Side-chain recognition between a nanobody and HipA

The target is the serine/threonine-protein kinase HipA.

Target sequence: MRIAQILYKGERAGVLTQLDNGRFHFIYNEDWLNDDSKPSISLTLPKNQKEFDSETLFPFFYHLLPEGVNKRMICKTYKIDEDDAFGILLKASKIDTIGAVTIERV

Starting nanobody, numbered sequentially along the chain: EVQLVESGGGLVQAGGSLRLSCAASGFLIIVYRMGWYRQAPGKQRVVVASIDQQGGTEYPDSVKGRFTISRDNAKNTVYLQMNSLKPEDTAVYYCAKPKGKDYNNPHWGQGTQVTVSS

Predicted starting complex, target first:
Amino acid sequence: MRIAQILYKGERAGVLTQLDNGRFHFIYNEDWLNDDSKPSISLTLPKNQKEFDSETLFPFFYHLLPEGVNKRMICKTYKIDEDDAFGILLKASKIDTIGAVTIERV
Amino acid sequence: EVQLVESGGGLVQAGGSLRLSCAASGFLIIVYRMGWYRQAPGKQRVVVASIDQQGGTEYPDSVKGRFTISRDNAKNTVYLQMNSLKPEDTAVYYCAKPKGKDYNNPHWGQGTQVTVSS
């Protein structure tokens, strides 16, 4: 099981987990969920739901991944399987999207 | 299933120290505000420490400066360092996880007895 802390503008908002069976789980931090002044991480991960499960990496995180030459370079440099989306995400830290999301290893 | 297992309690002289541990399983503490409560004989359980997901802590005046809550998210464990113990601190100490929005009825462990002799 691999765990990543998801930050929104430097605050801990939720946790992304790759389970032992290869499935993904995202869960909002309880205080973030209950604070109406805090946004959803993504339109596809709305705060009206605390927990999310998926067979594959959630679209929001998938779209943060490097592609093409950059993906191949990261995978070769760090010896990461190109099919290991979670591993690539962890190495491509400090991806800035709408709302300045960053990812920390746990 | 959610489980919280407290340990580290015992008998200690007034002015002494104890460190309590709470091992959590069935959930990840990293997403929750975690707390320590205590229940003295014949009294209700009361909060003595809480720690939020950002690391912010809160204590009632009765233990402020003497008790320190901490967490290790990688080990899924919460700690309570208790210094300058007084006989009034004698109680069963419980680790707690919130149960939805109701902070008055959290998930509890079985508790660990702390007895402070004068």

All structures and binding effects here are computational predictions, not experimental measurements.

The first round puts tyrosine in place of Lys101 in the binder's CDR3, and the variant draws about level with the start in silico. Lysine rests against the target's Asn34; tyrosine does likewise and adds a hydrogen bond, to no evident benefit. The starting design remains the baseline.

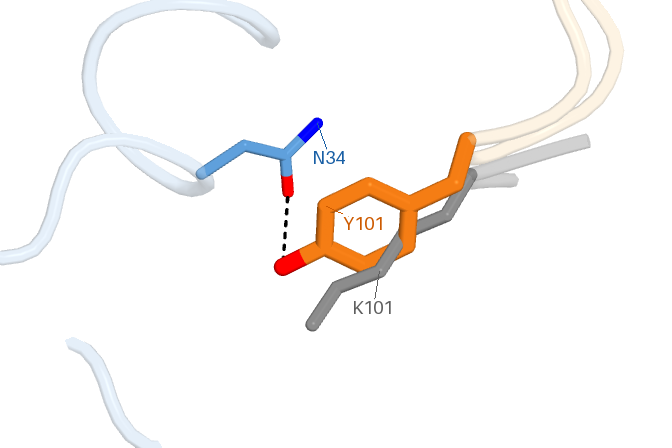
Tyrosine in place of Lys101 beside target Asn34, with the old side chain gray, the new one orange and the target blue. Only one of the repeated predictions is pictured each time, with dashes for its possible hydrogen bonds; a bond that most other predictions lack is treated as absent in the text.

The second round puts serine in place of Gln53 and arginine in place of Gly56 in CDR2, with serine in place of Lys101. It comes out ahead in the prediction, and all three mutations enter the baseline. Gln53 lay against the target's Asn29 and Asp31; serine keeps the former contact and hydrogen-bonds to Asp31 and, through its backbone, to target Arg12. Arg56 forms a salt bridge with Asp31 where glycine had no partner, while the binder's Arg33 loses its own bridge and Ser101 lets go of target Asn34. The new polar contacts may explain the gain, but no mutation is isolated.

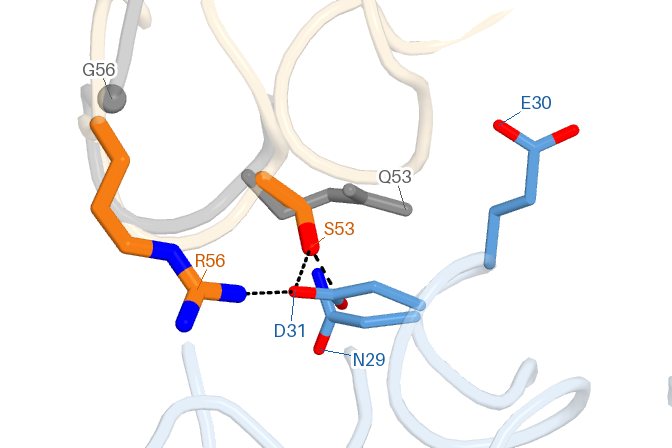
Serine in place of Gln53 and arginine in place of Gly56, with target Asn29, Glu30 and Asp31.

With threonine in place of Ile30 and valine in place of Tyr32, both in CDR1, the next variant falls far behind in the prediction. In the baseline, Ile30 sits against the target's Gln5 and Val15, while Tyr32 lies along target Glu30 and Lys50 and hydrogen-bonds to the lysine. The variant cannot be placed reliably, so lost packing by the smaller side chains is only an inference.

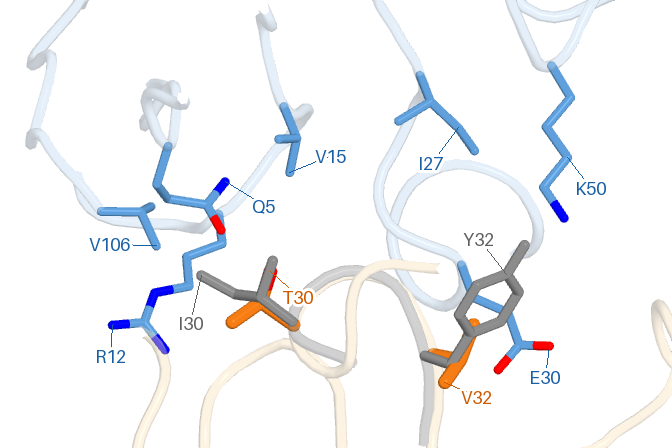
Threonine in place of Ile30 and valine in place of Tyr32, laid onto the earlier pose near target Gln5, Val15, Glu30 and Lys50.

Lysine in place of Tyr32, paired with glycine in place of Pro98 in CDR3, underperforms heavily in silico. Both original rings lean on the target's Glu30. No dependable binding geometry emerges, though exchanging rigid rings for flexible residues could plausibly loosen this patch.

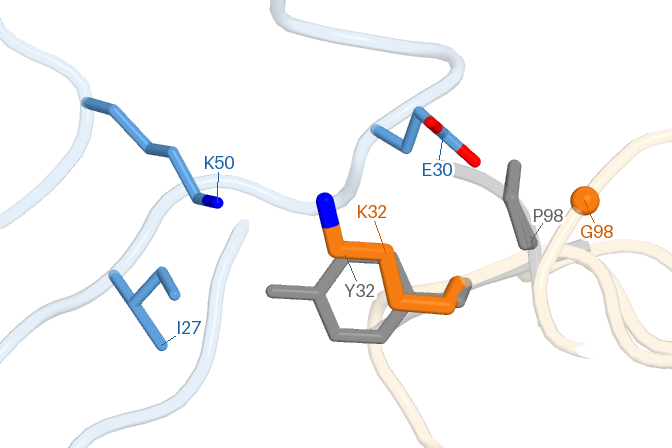
Lysine in place of Tyr32 and glycine in place of Pro98, with target Ile27, Glu30 and Lys50.

The fifth round puts alanine in place of Ser53 and asparagine in place of Gln54, and comes out behind in the prediction. Alanine loses serine's hydrogen bonds and only grazes the target's Arg12, Asn29 and Asp31. Asparagine keeps glutamine's bond to the Arg12 backbone but, being shorter, no longer lies against that residue. Either loss could matter.

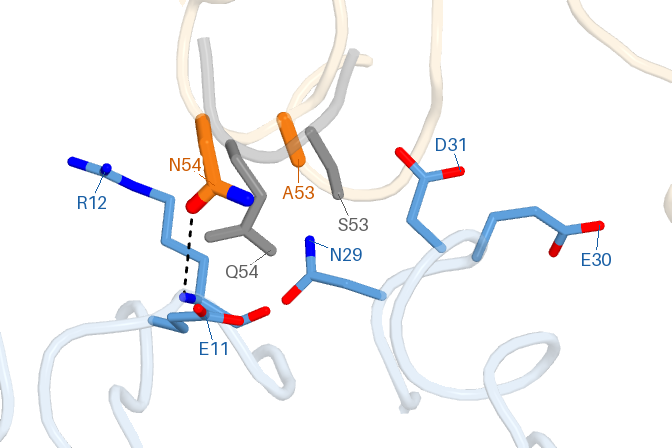
Alanine in place of Ser53 and asparagine in place of Gln54, with target Arg12, Asn29 and Asp31.

Arginine in place of Tyr32, made alone, underperforms the baseline in silico. It gains a salt bridge to the target's Glu30 but gives up tyrosine's packing and hydrogen bond with target Lys50, and the binder's Ser53 loses its backbone bond to target Arg12. A neutral, hydrogen-bonding ring seems to suit these oppositely charged neighbors better than a cation that complements only one.

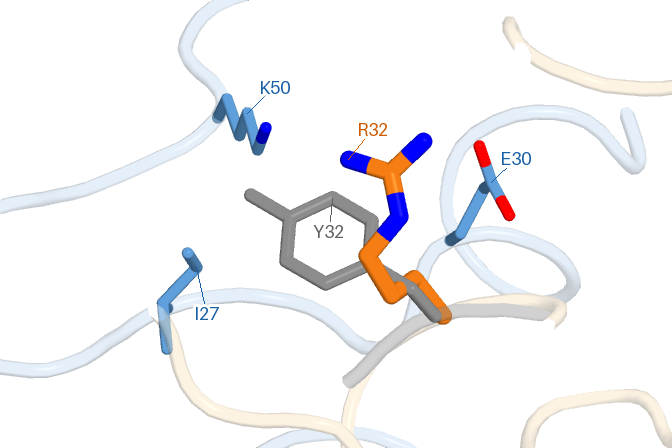
Arginine in place of Tyr32, with target Ile27, Glu30 and Lys50.

Isoleucine in place of Val31 in CDR1 leaves the design far behind in the prediction. Valine nestles against the target's Val15 and Ile27 while its backbone hydrogen-bonds to that of target Glu30. With just one more carbon, the variant has no trustworthy pose, which suggests that the backbone pairing leaves little spare room.

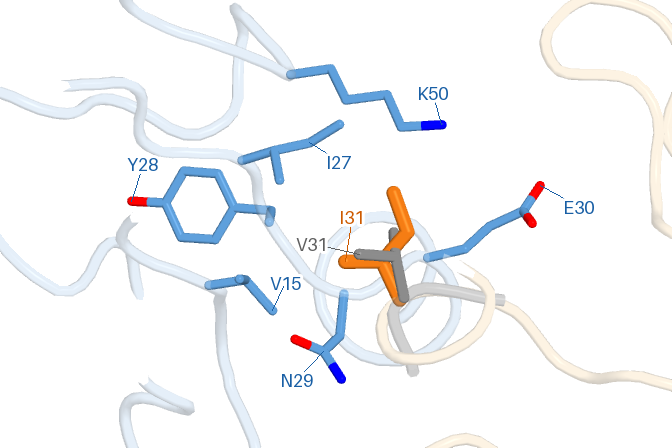
Isoleucine in place of Val31, with target Val15, Ile27 and Glu30.

The eighth round combines methionine in place of Val31, arginine in place of Pro98 and lysine in place of Gly100, and underperforms by a wide margin in silico. The modelled complex is too uncertain to read. Methionine may overfill valine's place on the target's Val15 and Ile27, but the long, charged CDR3 residues, at positions formerly beside target Glu30, could also contribute.

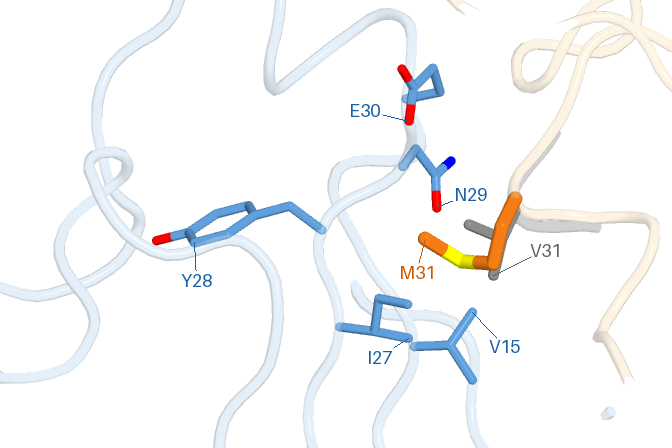
Methionine in place of Val31, with target Val15, Ile27 and Glu30.

Threonine in place of both Leu28 in CDR1 and Ser53 comes out behind in the prediction. Leucine's hydrophobic contact with the target's Ile3 disappears. Thr53 still touches target Asn29 and hydrogen-bonds to Asp31, but lacks serine's backbone bond to Arg12. The cost cannot be divided between the two mutations.

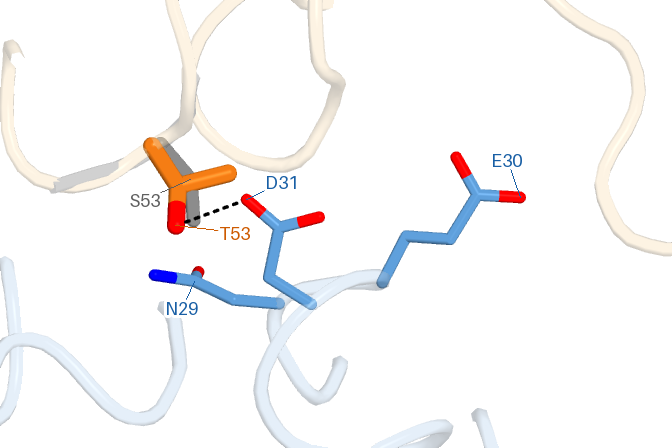
Threonine in place of Ser53, with target Asn29, Glu30 and Asp31.

Next come histidine in place of Leu28, methionine in place of Arg33 and arginine in place of Gly100, which together greatly underperform in silico. In the baseline, Leu28 meets the target's Ile3, the Arg33 backbone bonds to target Glu30, and Gly100 brushes that same glutamate. The variant settles into no convincing arrangement, so its contacts cannot explain the drop.

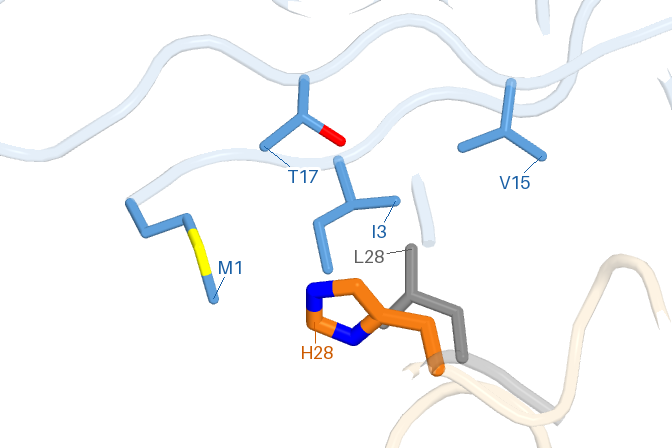
Histidine in place of Leu28, with target Ile3, Val15 and Thr17.

With threonine in place of Val31 and lysine in place of Arg33, the design trails the baseline in the prediction. Its position on the target is again uncertain. Threonine has valine's shape but would bring a hydroxyl to the target's nonpolar Val15 and Ile27, a plausible penalty. Lysine preserves the charge at 33, though it may share responsibility.

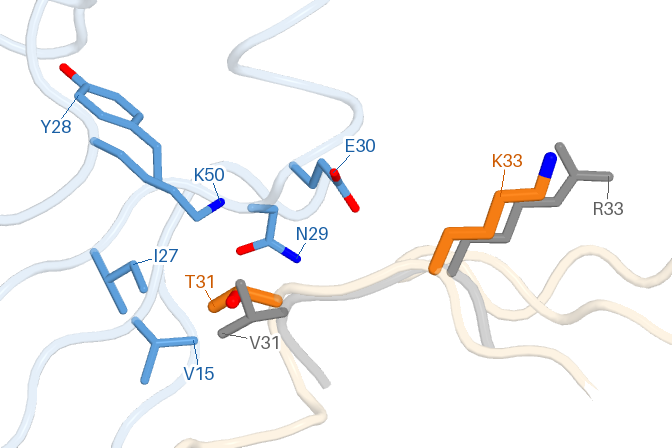
Threonine in place of Val31 and lysine in place of Arg33, with target Val15, Ile27 and Glu30.

The twelfth round puts leucine in place of Ile30 and aspartate in place of Gly55 in CDR2; it outperforms in silico and becomes the baseline. Leucine preserves isoleucine's contacts with the target's Gln5 and Val15 and its backbone bond to Asn29. Asp55 forms a salt bridge with target Arg12, where glycine made no lasting contact, and the binder's Ser53 gains a hydrogen bond to Asn29. The charge pair is an appealing explanation, although leucine's different shape may also help.

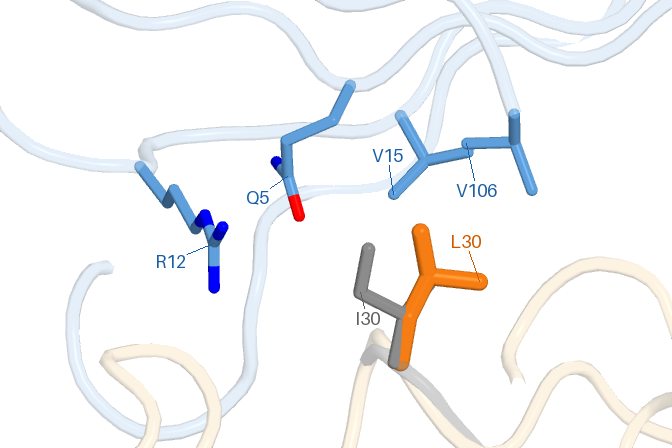
Leucine in place of Ile30, with target Gln5, Arg12, Val15 and Val106.

Arginine in place of Ser53 comes out far behind in the prediction. Serine touches and hydrogen-bonds to the target's Asn29, and its backbone bonds to target Arg12. The arginine variant has no reliable placement, suggesting that its bulky, charged tip fits poorly despite the acidic target residues nearby.

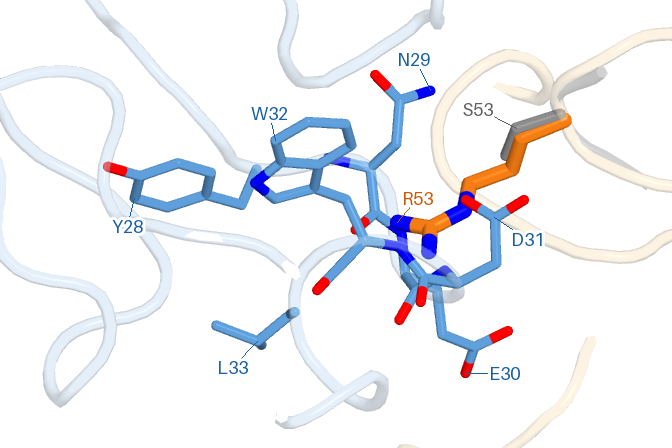
Arginine in place of Ser53, laid onto the earlier pose near target Asn29, Glu30 and Asp31.

Valine in place of Leu28, together with alanine in place of Pro98, underperforms in silico. Valine does not maintain leucine's contact with the target's Ile3, and alanine loses proline's light touch on target Glu30. The binder's Leu30 also loses its backbone bond to target Asn29. As with threonine, a shorter residue at 28 seems to lack the reach.

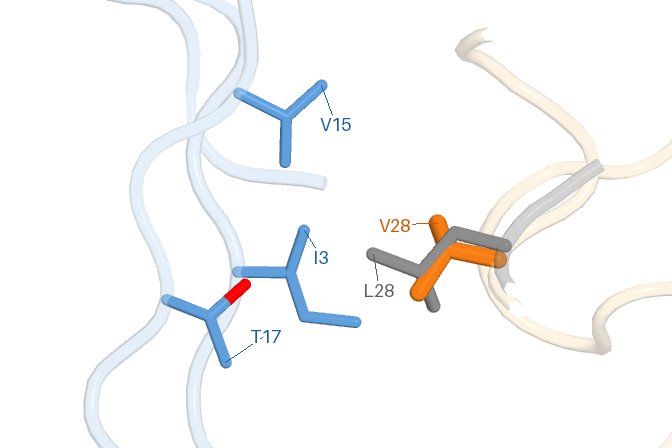
Valine in place of Leu28, with target Ile3, Val15 and Thr17.

Glutamine in place of Ser53, a return to the starting residue, comes out ahead in the prediction and joins the baseline. It keeps the backbone bond to the target's Arg12 and lies against both Asn29 and Asp31, while the binder's Leu30 gains contact with target Val106. Several hydrogen bonds go, including serine's to Asn29, so broader packing may outweigh them. This hints that serine did not drive the second round's gain, though its neighbors have since changed.

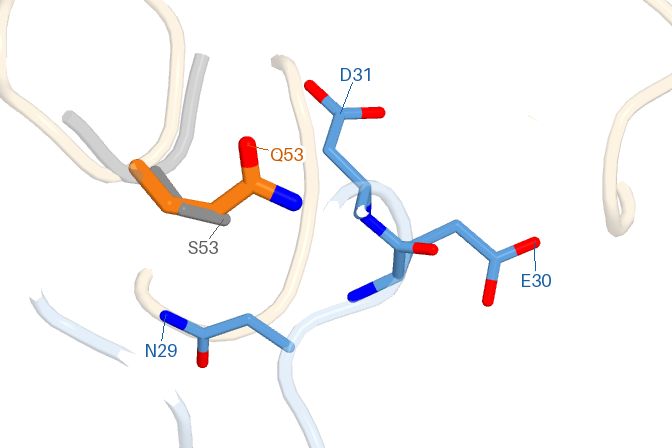
Glutamine in place of Ser53, with target Asn29, Glu30 and Asp31.

Threonine in place of Tyr32 and methionine in place of Gln53 together underperform sharply in silico. Threonine hydrogen-bonds to the target's Glu30 but loses the ring's packing there and the bond to target Lys50. Methionine spreads over target Asn29, Glu30 and Asp31, yet the backbone bond to Arg12 is gone. The new contacts apparently fail to replace the old.

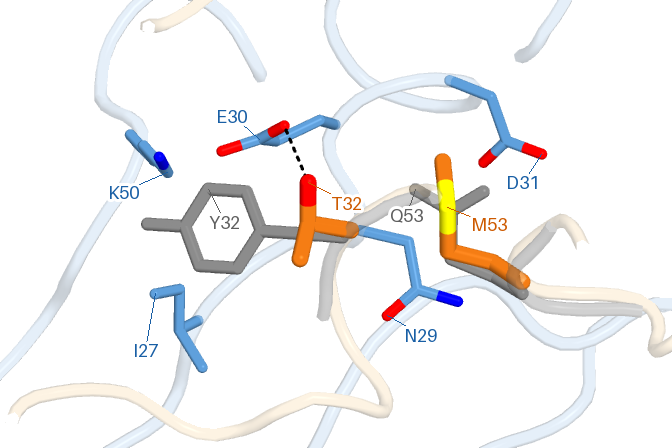
Threonine in place of Tyr32 and methionine in place of Gln53, with target Asn29, Glu30, Asp31 and Lys50.

A round with alanine in place of Val31, serine in place of Gly100 and alanine in place of Ser101 comes out behind in the prediction. Ala31 retains the backbone pairing with the target's Glu30 but loses valine's contacts with Val15, Ile27 and Asn29. Ser100 adds a hydrogen bond to Glu30, and binder position 101 remains unengaged. An underfilled site at 31 is the likeliest cause.

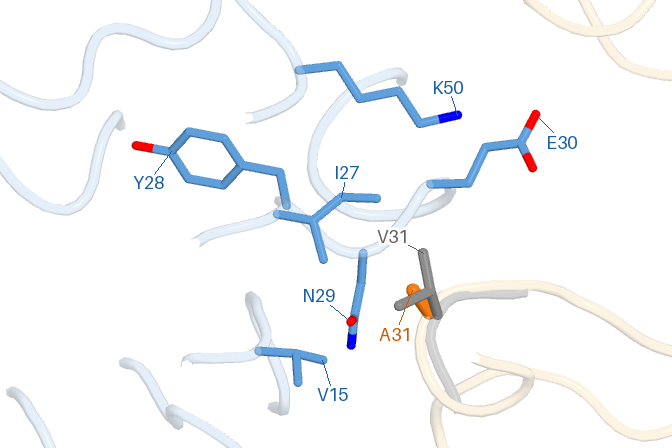
Alanine in place of Val31, with target Val15, Ile27, Asn29 and Glu30.

The best design is that of the fifteenth round, which far outperforms the start in silico, with a modelled interface of moderate confidence. It carries leucine in place of Ile30, aspartate in place of Gly55, arginine in place of Gly56 and serine in place of Lys101.

Final nanobody: EVQLVESGGGLVQAGGSLRLSCAASGFLILVYRMGWYRQAPGKQRVVVASIDQQDRTEYPDSVKGRFTISRDNAKNTVYLQMNSLKPEDTAVYYCAKPKGSDYNNPHWGQGTQVTVSS

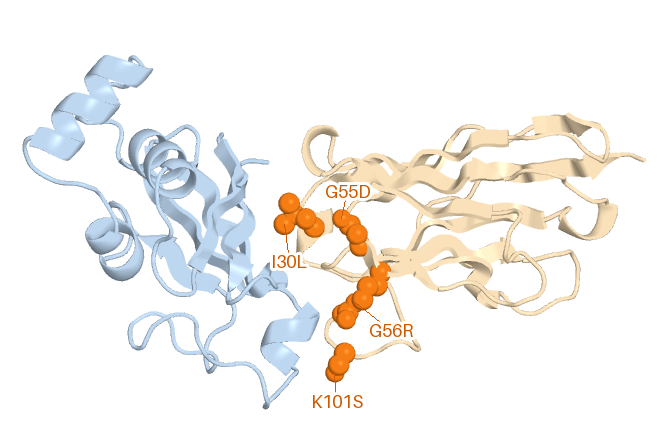
The final complex, with the target pale blue, the binder pale orange and side chains that differ from the start as orange spheres.

Against this target, the predictions favor a CDR1 that lays closely fitted nonpolar side chains on the target's strands: Leu28 on Ile3, leucine or isoleucine at 30 on Gln5 and Val15, and Val31 on Val15 and Ile27. They prefer tyrosine at 32, spanning target Glu30 and Lys50. In CDR2 they favor Gln53 against target Asn29 and Asp31, with Gln54 and an acidic residue at 55 engaging target Arg12. Asp31 takes a positive partner, which in the final model is the binder's Arg33 rather than Arg56, while binder position 101 appears to matter little. The predictions disfavor enlarging Val31 or placing arginine at 32 or 53. On the weaker evidence of combined mutations, they also disfavor shortening Leu28, making position 31 smaller or polar, and exchanging Tyr32 for a small side chain.